Mutating an antibody Fv against a Streptomyces DUF397 protein

The starting design is an antibody Fv whose heavy and light chains both rest on the target, a DUF397 domain-containing protein from Streptomyces. All structures and binding changes here are a computer model's predictions, not measurements.

Target (possibly one domain of the protein): MAHSTTDQPELDLSRAEWHSGTRGRGDVEIAFVEGFIAMRHGRRPERPALIFDPGEWRAFVRGAREGDFDLT

Starting design: VH: EVHLQQSGPELVKPGASVKMSCKTSGYSLNQQFMHWMKQSHGKSLEWIGGILPAIGLKTYNQKFKVRATLTVGRSSSTAYMDLRSLTSEDSAVYYCVRRYYRNGQISMVWGAGTTVTVSS VL: DIVLTQSPGSLTVSLGQRATISCRASESLDENGFSFLHWYQQKPGQSPKLLIYRGSTRPFGIPARFNGSGSGTDFALTINPVEADDVATYFCQQTYNYPKTFGGGTKLEIK

Structure prediction before any mutation:
Amino acid sequence: MAHSTTDQPELDLSRAEWHSGTRGRGDVEIAFVEGFIAMRHGRRPERPALIFDPGEWRAFVRGAREGDFDLT
Amino acid sequence: EVHLQQSGPELVKPGASVKMSCKTSGYSLNQQFMHWMKQSHGKSLEWIGGILPAIGLKTYNQKFKVRATLTVGRSSSTAYMDLRSLTSEDSAVYYCVRRYYRNGQISMVWGAGTTVTVSS
Amino acid sequence: DIVLTQSPGSLTVSLGQRATISCRASESLDENGFSFLHWYQQKPGQSPKLLIYRGSTRPFGIPARFNGSGSGTDFALTINPVEADDVATYFCQQTYNYPKTFGGGTKLEIK
């Protein structure tokens, strides 16, 4: 197949159960698949999900808690 | 089919900086971390940091945070690591590494490594 | 930081025998029923090659004579039977938490 699939997910997410952390079907959805964490835009499911292993995920969450991604 | 092509060897003096590259072919750069590892001769590996290109998220081992900078050129499918203020302890092979799925299973692809030699 | 302690540091076996390498983690590596402990093989002058993912899963193309076992803090890589192509250094790695860390390595030699 063509190389046009550059943003496809790297896990099989066809059976993933997606959860929103805020107000139901908010902008961010999370799925747990085979010990990985998949994160997607809940209103743009056609976009490929971001994939984290536990260490990557913990570092991301820690950075958010410490204000590393705060808007100023 | 997935390949990481790393830039060639570097011979530098103490105090210099080096910027090395890792070009991805056969797979998308964007959706998982690209990680960088250091291996001194005859020793184990140390994780330097990782970058998630789709959102520009960078994470660093505290040991390297002051001297290392990870970037990407998404249009060129190339990840970069800039390492500054080099000493002889930085002489090592530096690898880029990423995960991908193939045949329903996790695979890892490693670059061949960039050898950095810091000489007095 | 999670410390991974490998033993032995080196190991010499005869062809056809069993080799066992251990990796002990300073804290549990388990997440949602998966152990985020991996095994790599590295031959001189080459990049590391993934042998075992998440404790016991063999990636495509890895021979069945490589077997990973263990969970929590105690893990083992067993090679049985050992073949000449297995002369290499073996590392465990954890991806449970940052910084990602590696064991010190085990050199396997054939007598």
């Amino acid at each position: 197949m063509a190389h046009s699939t550059t943003d496809q997910p790297e896990l099989d997410l066809s059976r993933a159960e997606w959860h929103s952390g805020t107000r139901g079907r908010g902008d961010v959805e999370i799925a747990f698949v085979e010990g990985f964490i998949a994160m997607r835009h809940g209103r743009r499911p056609e976009r490929p999900a971001l994939i984290f292993d536990p260490g990557e995920w913990r570092a991301f969450v820690r950075g958010a808690r410490e204000g590393d991604f705060d808007l100023t | 089919e997935v390949h990481l092509q790393q830039s060639g060897p570097e011979l530098v003096k103490p105090g210099a900086s080096v910027k090395m590259s890792c070009k991805t072919s056969g797979y998308s750069l964007n959706q998982q971390f690209m990680h960088w590892m250091k291996q001194s001769h005859g020793k184990s590996l140390e994780w330097i940091g990782g970058i998630l290109p789709a959102i520009g998220l960078k994470t660093y081992n505290q040991k390297f945070k002051v001297r290392a900078t990870l970037t990407v050129g998404r249009s060129s499918s190339t990840a970069y690591m800039d390492l500054r203020s080099l000493t002889s302890e930085d002489s090592a092979v530096y690898y880029c590494v990423r995960r991908y799925y193939r045949n329903g299973q996790i695979s890892m692809v490693w670059g061949a490594g960039t050898t950095v030699t810091v000489s007095s | 930081d999670i410390v991974l302690t490998q033993s032995p540091g080196s190991l010499t076996v005869s062809l056809g025998q069993r080799a066992t390498i251990s990796c002990r983690a300073s804290e549990s590596l388990d997440e949602n029923g998966f152990s985020f402990l991996h095994w790599y093989q590295q031959k001189p002058g080459q990049s590391p090659k993934l042998l075992i993912y998440r404790g016991s899963t063999r990636p495509f193309g890895i021979p069945a004579r490589f077997n990973g076992s263990g969970s929590g803090t105690d893990f083992a890589l067993t090679i049985n039977p050992v073949e000449a192509d297995d002369v290499a250094t073996y590392f465990c790695q954890q991806t449970y938490n940052y910084p990602k860390t590696f064991g010190g390595g085990t050199k396997l030699e054939i007598k």

Binder residues carry H: or L: for heavy or light chain, and unprefixed residues are the target's. Numbering runs sequentially along each chain, not by an antibody scheme.

The heavy chain covers the hydrophobic strand from Leu50 to Phe52 and reaches Glu10 near the target's N-terminus. The light chain meets the Glu34–Gly35 loop and the helix beginning at Pro54. Between them, H:Arg99 and L:Lys100 face an acidic patch formed by Asp53 and Glu56. Each candidate is built on the parent, the best design so far, and compared with it.

1. Once H:Ser28 to Arg and H:Arg99 to Pro are made, the predicted interaction with the target is undermined. H:Arg99 in CDR-H3 lies against Phe36 and forms salt bridges with Asp53 and Glu56, while proline, short and uncharged, keeps none of these. Position 28 loses only a faint touch on Asp7. The missing charge pairs are the likelier cause, though the mutations are not separated. The parent stays.

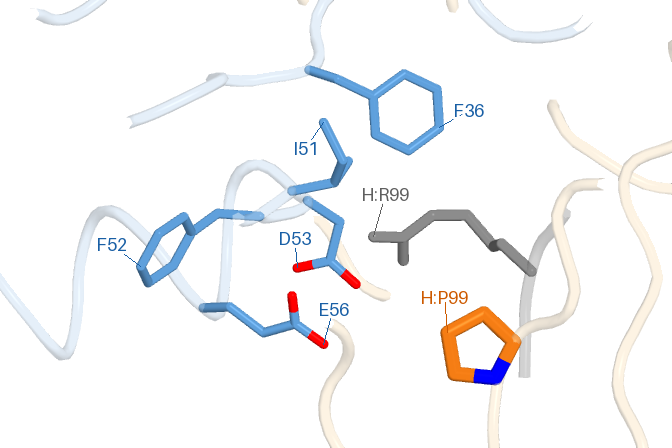
H:Arg99 to Pro near Phe36, Asp53 and Glu56, with the old side chain gray, the new one orange and target residues blue. The close-ups each come from a single predicted structure, whose polar contacts are dashed; some don't hold up in repeat predictions, and the text doesn't count them.

2. The variant with H:Tyr27 to Arg and H:Phe33 to Arg is set against the parent, and its predicted binding is indistinguishable. Position 27 loses its hydrogen bond to Glu10. H:Arg33 gives up contact with Phe52 but gains a salt bridge to Glu56 and a hydrogen bond to the Ile51 backbone. The Fv shifts, and gains plausibly offset losses. Neither mutation is kept.

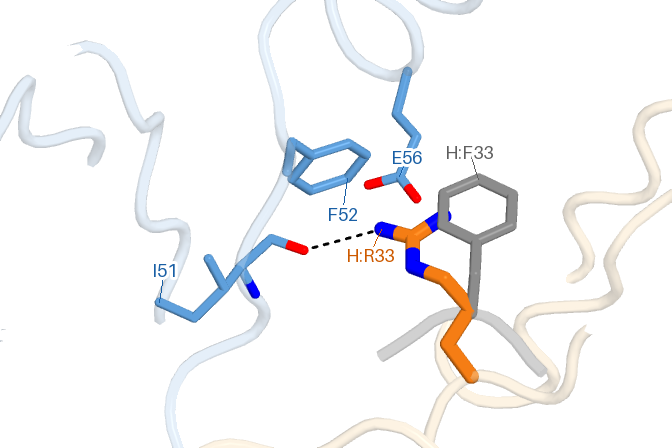
H:Phe33 to Arg near Ile51, Phe52 and Glu56, with the old binder laid onto the new pose.

3. L:Phe36 to Tyr and L:Asn97 to Asp are together expected to improve binding. In CDR-L1, tyrosine keeps the ring against Gly35 and Pro54 and adds a hydrogen bond to the Gly35 backbone. In CDR-L3, an asparagine that only grazes the helix becomes an aspartate that lies against Arg58 and pairs with Arg62. An acid suits this basic face, but either mutation could contribute. This candidate becomes the parent.

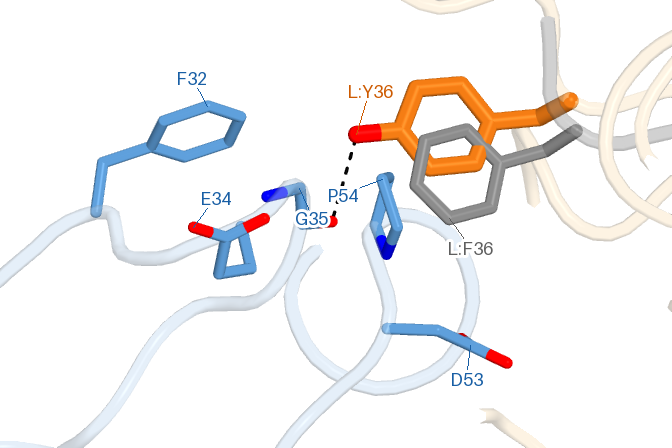
L:Phe36 to Tyr beside Glu34, Gly35 and Pro54.

4. What L:Phe34 to Leu and L:Tyr96 to Phe do to predicted binding is leave it as is. Leucine gives up most of the ring's contact with Glu34 and Gly35. L:Phe96 loses the hydroxyl's hydrogen bond to Arg58, yet still leans on that residue and keeps its backbone bonds to Gly55 and Arg58. The hydroxyl seems dispensable. The parent is unchanged.

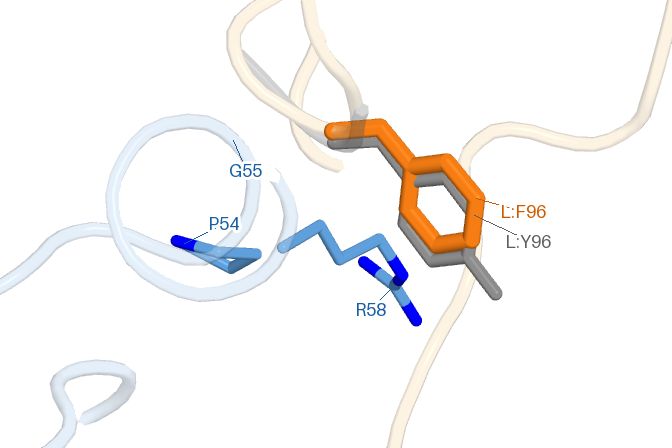
L:Tyr96 to Phe beside Pro54, Gly55 and Arg58.

5. Next to the parent, the variant with L:Asp97 to Glu and L:Lys100 to His is predicted to bind about equally well. The longer glutamate loses the Arg62 salt bridge, and histidine, largely neutral, loses lysine's bridges to Asp53 and Glu56. A new hydrogen bond from L:Thr95 to Asp53 and closer contact from L:Tyr98 may compensate. Both mutations are dropped.

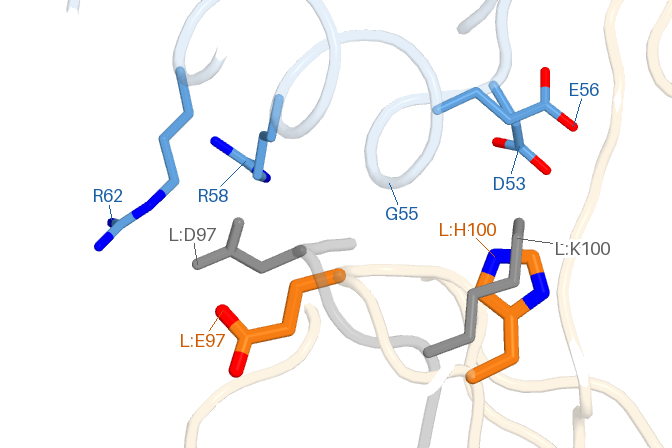
L:Asp97 to Glu and L:Lys100 to His near Asp53, Glu56, Arg58 and Arg62.

6. Once H:Gly26 to Ala and H:Phe33 to Leu are made, the modelled interaction weakens. Position 26 loses a marginal contact with Asp7, and leucine still meets Phe52 and Glu56. Nearby, H:Gln32 leaves Ile51 and H:Leu57 leaves Phe52. A smaller side chain at 33, or replacing a flexible glycine, may unsettle CDR-H1, but the contacts do not decide between these. The parent stays.

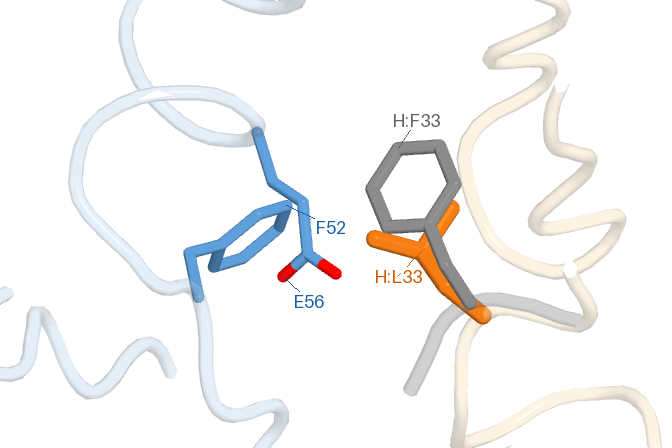
H:Phe33 to Leu beside Phe52 and Glu56, with the old binder laid onto the new pose.

7. Set against the parent, the variant with H:Ile55 to Leu and L:Tyr36 to Ile shows similar computed binding. In CDR-H2, leucine covers Leu50 as isoleucine does, an exchange of one greasy side chain for another. L:Ile36 retains Pro54 but loses Gly35 and its hydrogen bond, which suggests that bond is not essential. Neither is carried forward.

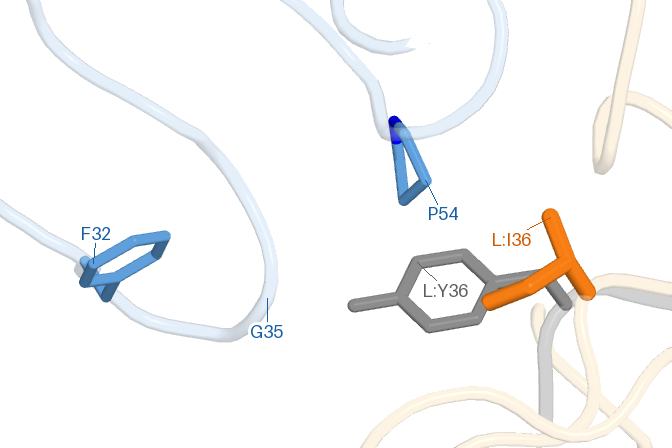
L:Tyr36 to Ile near Phe32, Gly35 and Pro54.

8. L:Arg54 to Gln and L:Tyr96 to Met are expected to leave binding as is. In CDR-L2, glutamine still donates a hydrogen bond to the Glu34 backbone, though it no longer reaches Gly35 or Phe36. Methionine loses the side-chain contacts with Arg58 but keeps both backbone bonds, so position 96 appears to work mainly through its backbone. The parent stands.

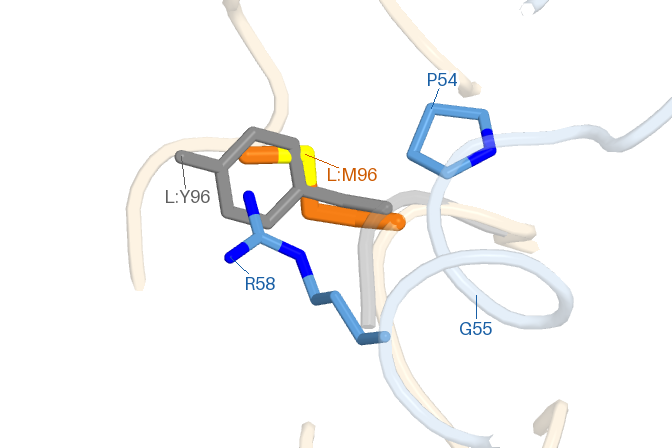
L:Tyr96 to Met beside Pro54, Gly55 and Arg58.

9. With H:Leu52 to Ile and H:Tyr100 to Ile, the net effect on predicted binding is negligible. H:Ile52 remains on Leu50 and Phe52, as befits a similar hydrophobe, while position 100 loses Pro9. The Fv settles differently: H:Gln31 releases the Ile51 backbone, and H:Gln32 bonds to the backbones of Ala49 and Ile51. The mutations are not retained.

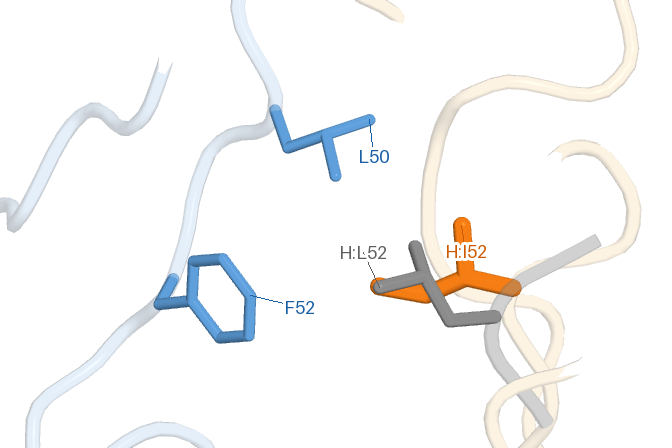
H:Leu52 to Ile beside Leu50 and Phe52, with the old binder laid onto the new pose.

10. Next to the parent, the variant with L:Glu31 to Asp and L:Tyr53 to Asn is modelled to bind about as well. The shorter acid still forms a salt bridge with Arg58, so either length seems to serve. The framework tyrosine only brushes Phe36, leaving little for asparagine to lose. The parent carries on.

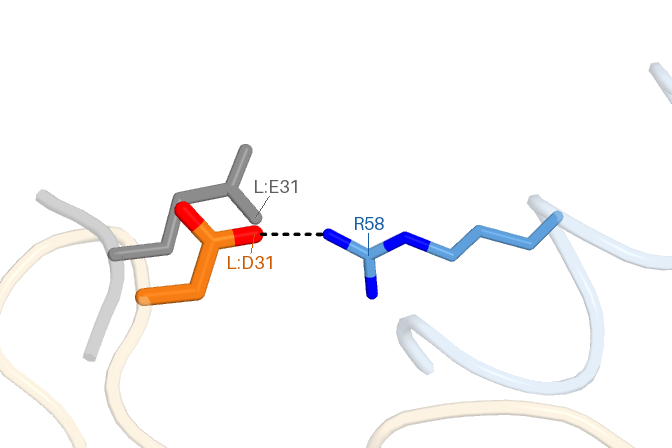
L:Glu31 to Asp facing Arg58.

11. Once H:Leu29 to Phe and L:Tyr36 to Phe are made, the predicted interaction is preserved. Position 29 loses Pro9, and L:Phe36 holds Pro54 but not Gly35. Restoring the original phenylalanine at no clear cost suggests that the tyrosine alone does not account for the gain in candidate 3, although the accompanying mutation clouds the comparison. Neither is kept.

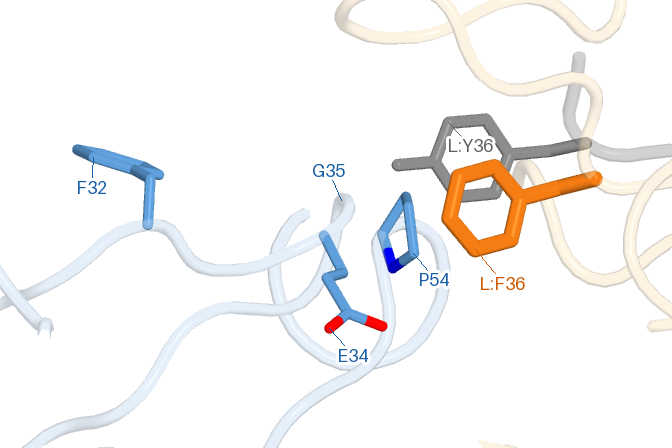
L:Tyr36 to Phe near Glu34, Gly35 and Pro54.

12. The variant with H:Gln31 to Asn and L:Asn32 to Lys is set against the parent, and its predicted binding is superior. H:Asn31 leaves Pro48 but keeps Leu50 and the backbone bond to Ile51, adding hydrogen bonds to Glu10 and the Ala49 backbone. The shorter amide apparently fits this strand edge well. Lysine's long side chain turns a glancing touch on Phe32 into steady contact. Their shares are unresolved, and both enter the new parent.

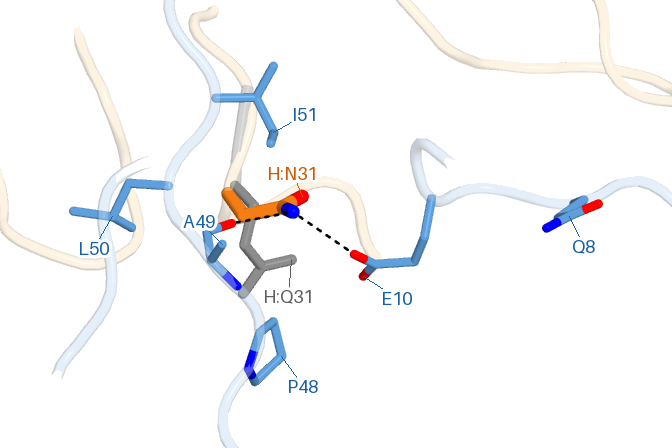
H:Gln31 to Asn among Glu10, Pro48, Ala49, Leu50 and Ile51.

13. H:Tyr101 to Leu and L:Tyr96 to Phe are expected to leave binding unchanged. Leucine meets Glu10, Leu11 and Phe36 just as tyrosine does, so filling this CDR-H3 site seems not to require a ring. L:Phe96 again loses only its side-chain hydrogen bond to Arg58. The parent stays.

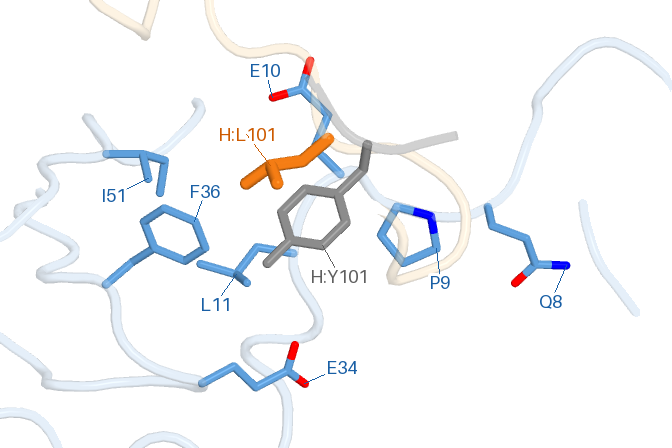
H:Tyr101 to Leu near Glu10, Leu11 and Phe36.

14. With H:Leu57 to Phe and H:Tyr101 to His, computed binding holds level. The bulkier H:Phe57 stays on Phe60 and trades Phe52 and Phe69 for Ala59, while H:Ile55 also reaches Phe60. The hydrophobic cover seems rearranged rather than improved. Histidine keeps Glu10, Leu11 and Phe36, so position 101 tolerates a more polar ring. Both are set aside.

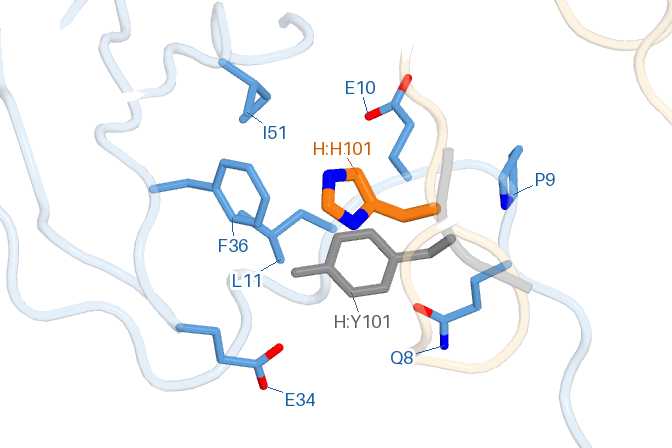
H:Tyr101 to His near Glu10, Leu11 and Phe36.

15. Next to the parent, the variant with H:Ile106 to Ala and L:Tyr36 to Ala is predicted to bind about equally well. Even alanine at H:106 touches Phe36, but L:Ala36 loses both Gly35 and Pro54. L:Arg54 gains a salt bridge with Glu34, and L:Tyr98 gains contact with Gly55 and Glu56, perhaps making up the difference. Neither large side chain looks indispensable. The parent is retained.

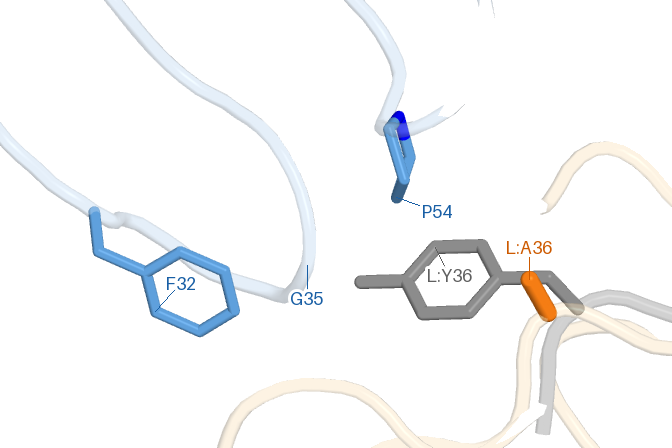
L:Tyr36 to Ala near Phe32, Gly35 and Pro54.

16. Once H:Leu52 to Asn and H:Tyr100 to Pro are made, the modelled interaction stays about the same. Polar asparagine loses Phe52 and scarcely reaches Leu50, and position 100 has no lasting contact before or after. The Fv shifts so that H:Ile55 covers Phe52 and H:Gln32 takes over the bonds to Ala49 and Ile51 from H:Asn31. Neighbors seem to absorb the loss. Neither mutation is kept.

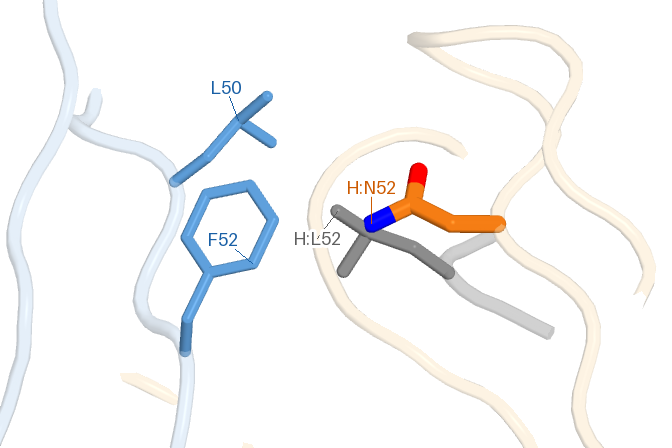
H:Leu52 to Asn beside Leu50 and Phe52.

17. Set against the parent, the variant with L:Tyr98 to Ser and L:Lys100 to Arg has superior predicted binding. Serine still touches Ala59, and arginine keeps the salt bridges to Asp53 and Glu56. Unchanged partners leave the gain unexplained. Arginine's broad guanidinium may engage the two acids better, or serine may relieve crowding against the helix. Both are carried forward.

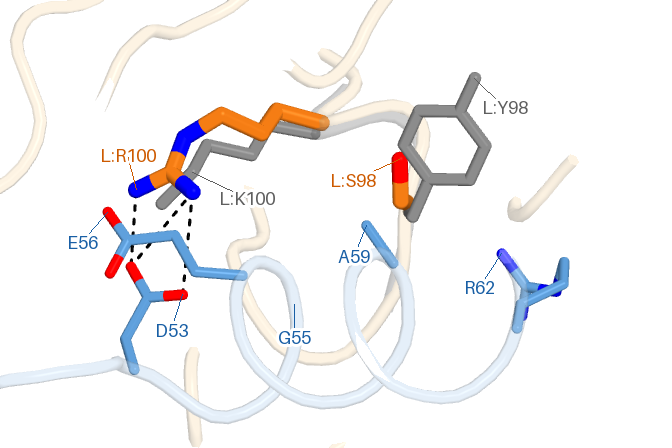
L:Lys100 to Arg and L:Tyr98 to Ser near Asp53, Gly55, Glu56 and Ala59.

Candidate 17 is the best design overall, with a confidently modelled interface and predicted binding far better than the start. It carries H:Gln31 to Asn, L:Asn32 to Lys, L:Phe36 to Tyr, L:Asn97 to Asp, L:Tyr98 to Ser and L:Lys100 to Arg.

Final design: VH: EVHLQQSGPELVKPGASVKMSCKTSGYSLNNQFMHWMKQSHGKSLEWIGGILPAIGLKTYNQKFKVRATLTVGRSSSTAYMDLRSLTSEDSAVYYCVRRYYRNGQISMVWGAGTTVTVSS VL: DIVLTQSPGSLTVSLGQRATISCRASESLDEKGFSYLHWYQQKPGQSPKLLIYRGSTRPFGIPARFNGSGSGTDFALTINPVEADDVATYFCQQTYDSPRTFGGGTKLEIK

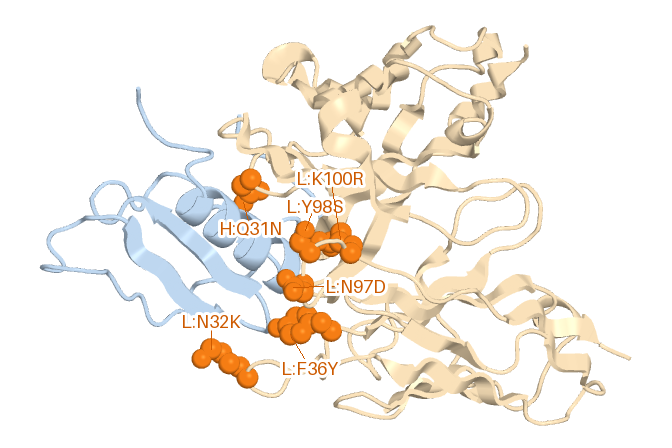
The final complex, with the target pale blue, the binder pale orange and side chains that differ from the start as orange spheres.

The predictions favor a binder that matches the target's two charged patches. Asp53 and Glu56 are best met by arginines at H:99 and L:100, with H:His35 bonding to Glu56. Arg58 and Arg62 suit acids, either Glu or Asp at L:31 and Asp at L:97. Along the strand edge, a short amide at H:31 bonds to Ala49 and Ile51, while hydrophobic side chains at H:33, H:52, H:55 and H:57 cover Leu50, Phe52, Phe60 and Phe69. The best design also has a long side chain at L:32 against Phe32 and a small one at L:98 against Ala59.

Side-chain identity appears to matter less at L:36, H:101 and L:96, the last of which holds the helix through its backbone. The combinations to avoid are proline at H:99 with arginine at H:28, which removes central salt bridges, and leucine at H:33 with alanine at H:26. Because every mutation is tested with a partner, these predicted preferences are firmer for the pairs than for any single residue.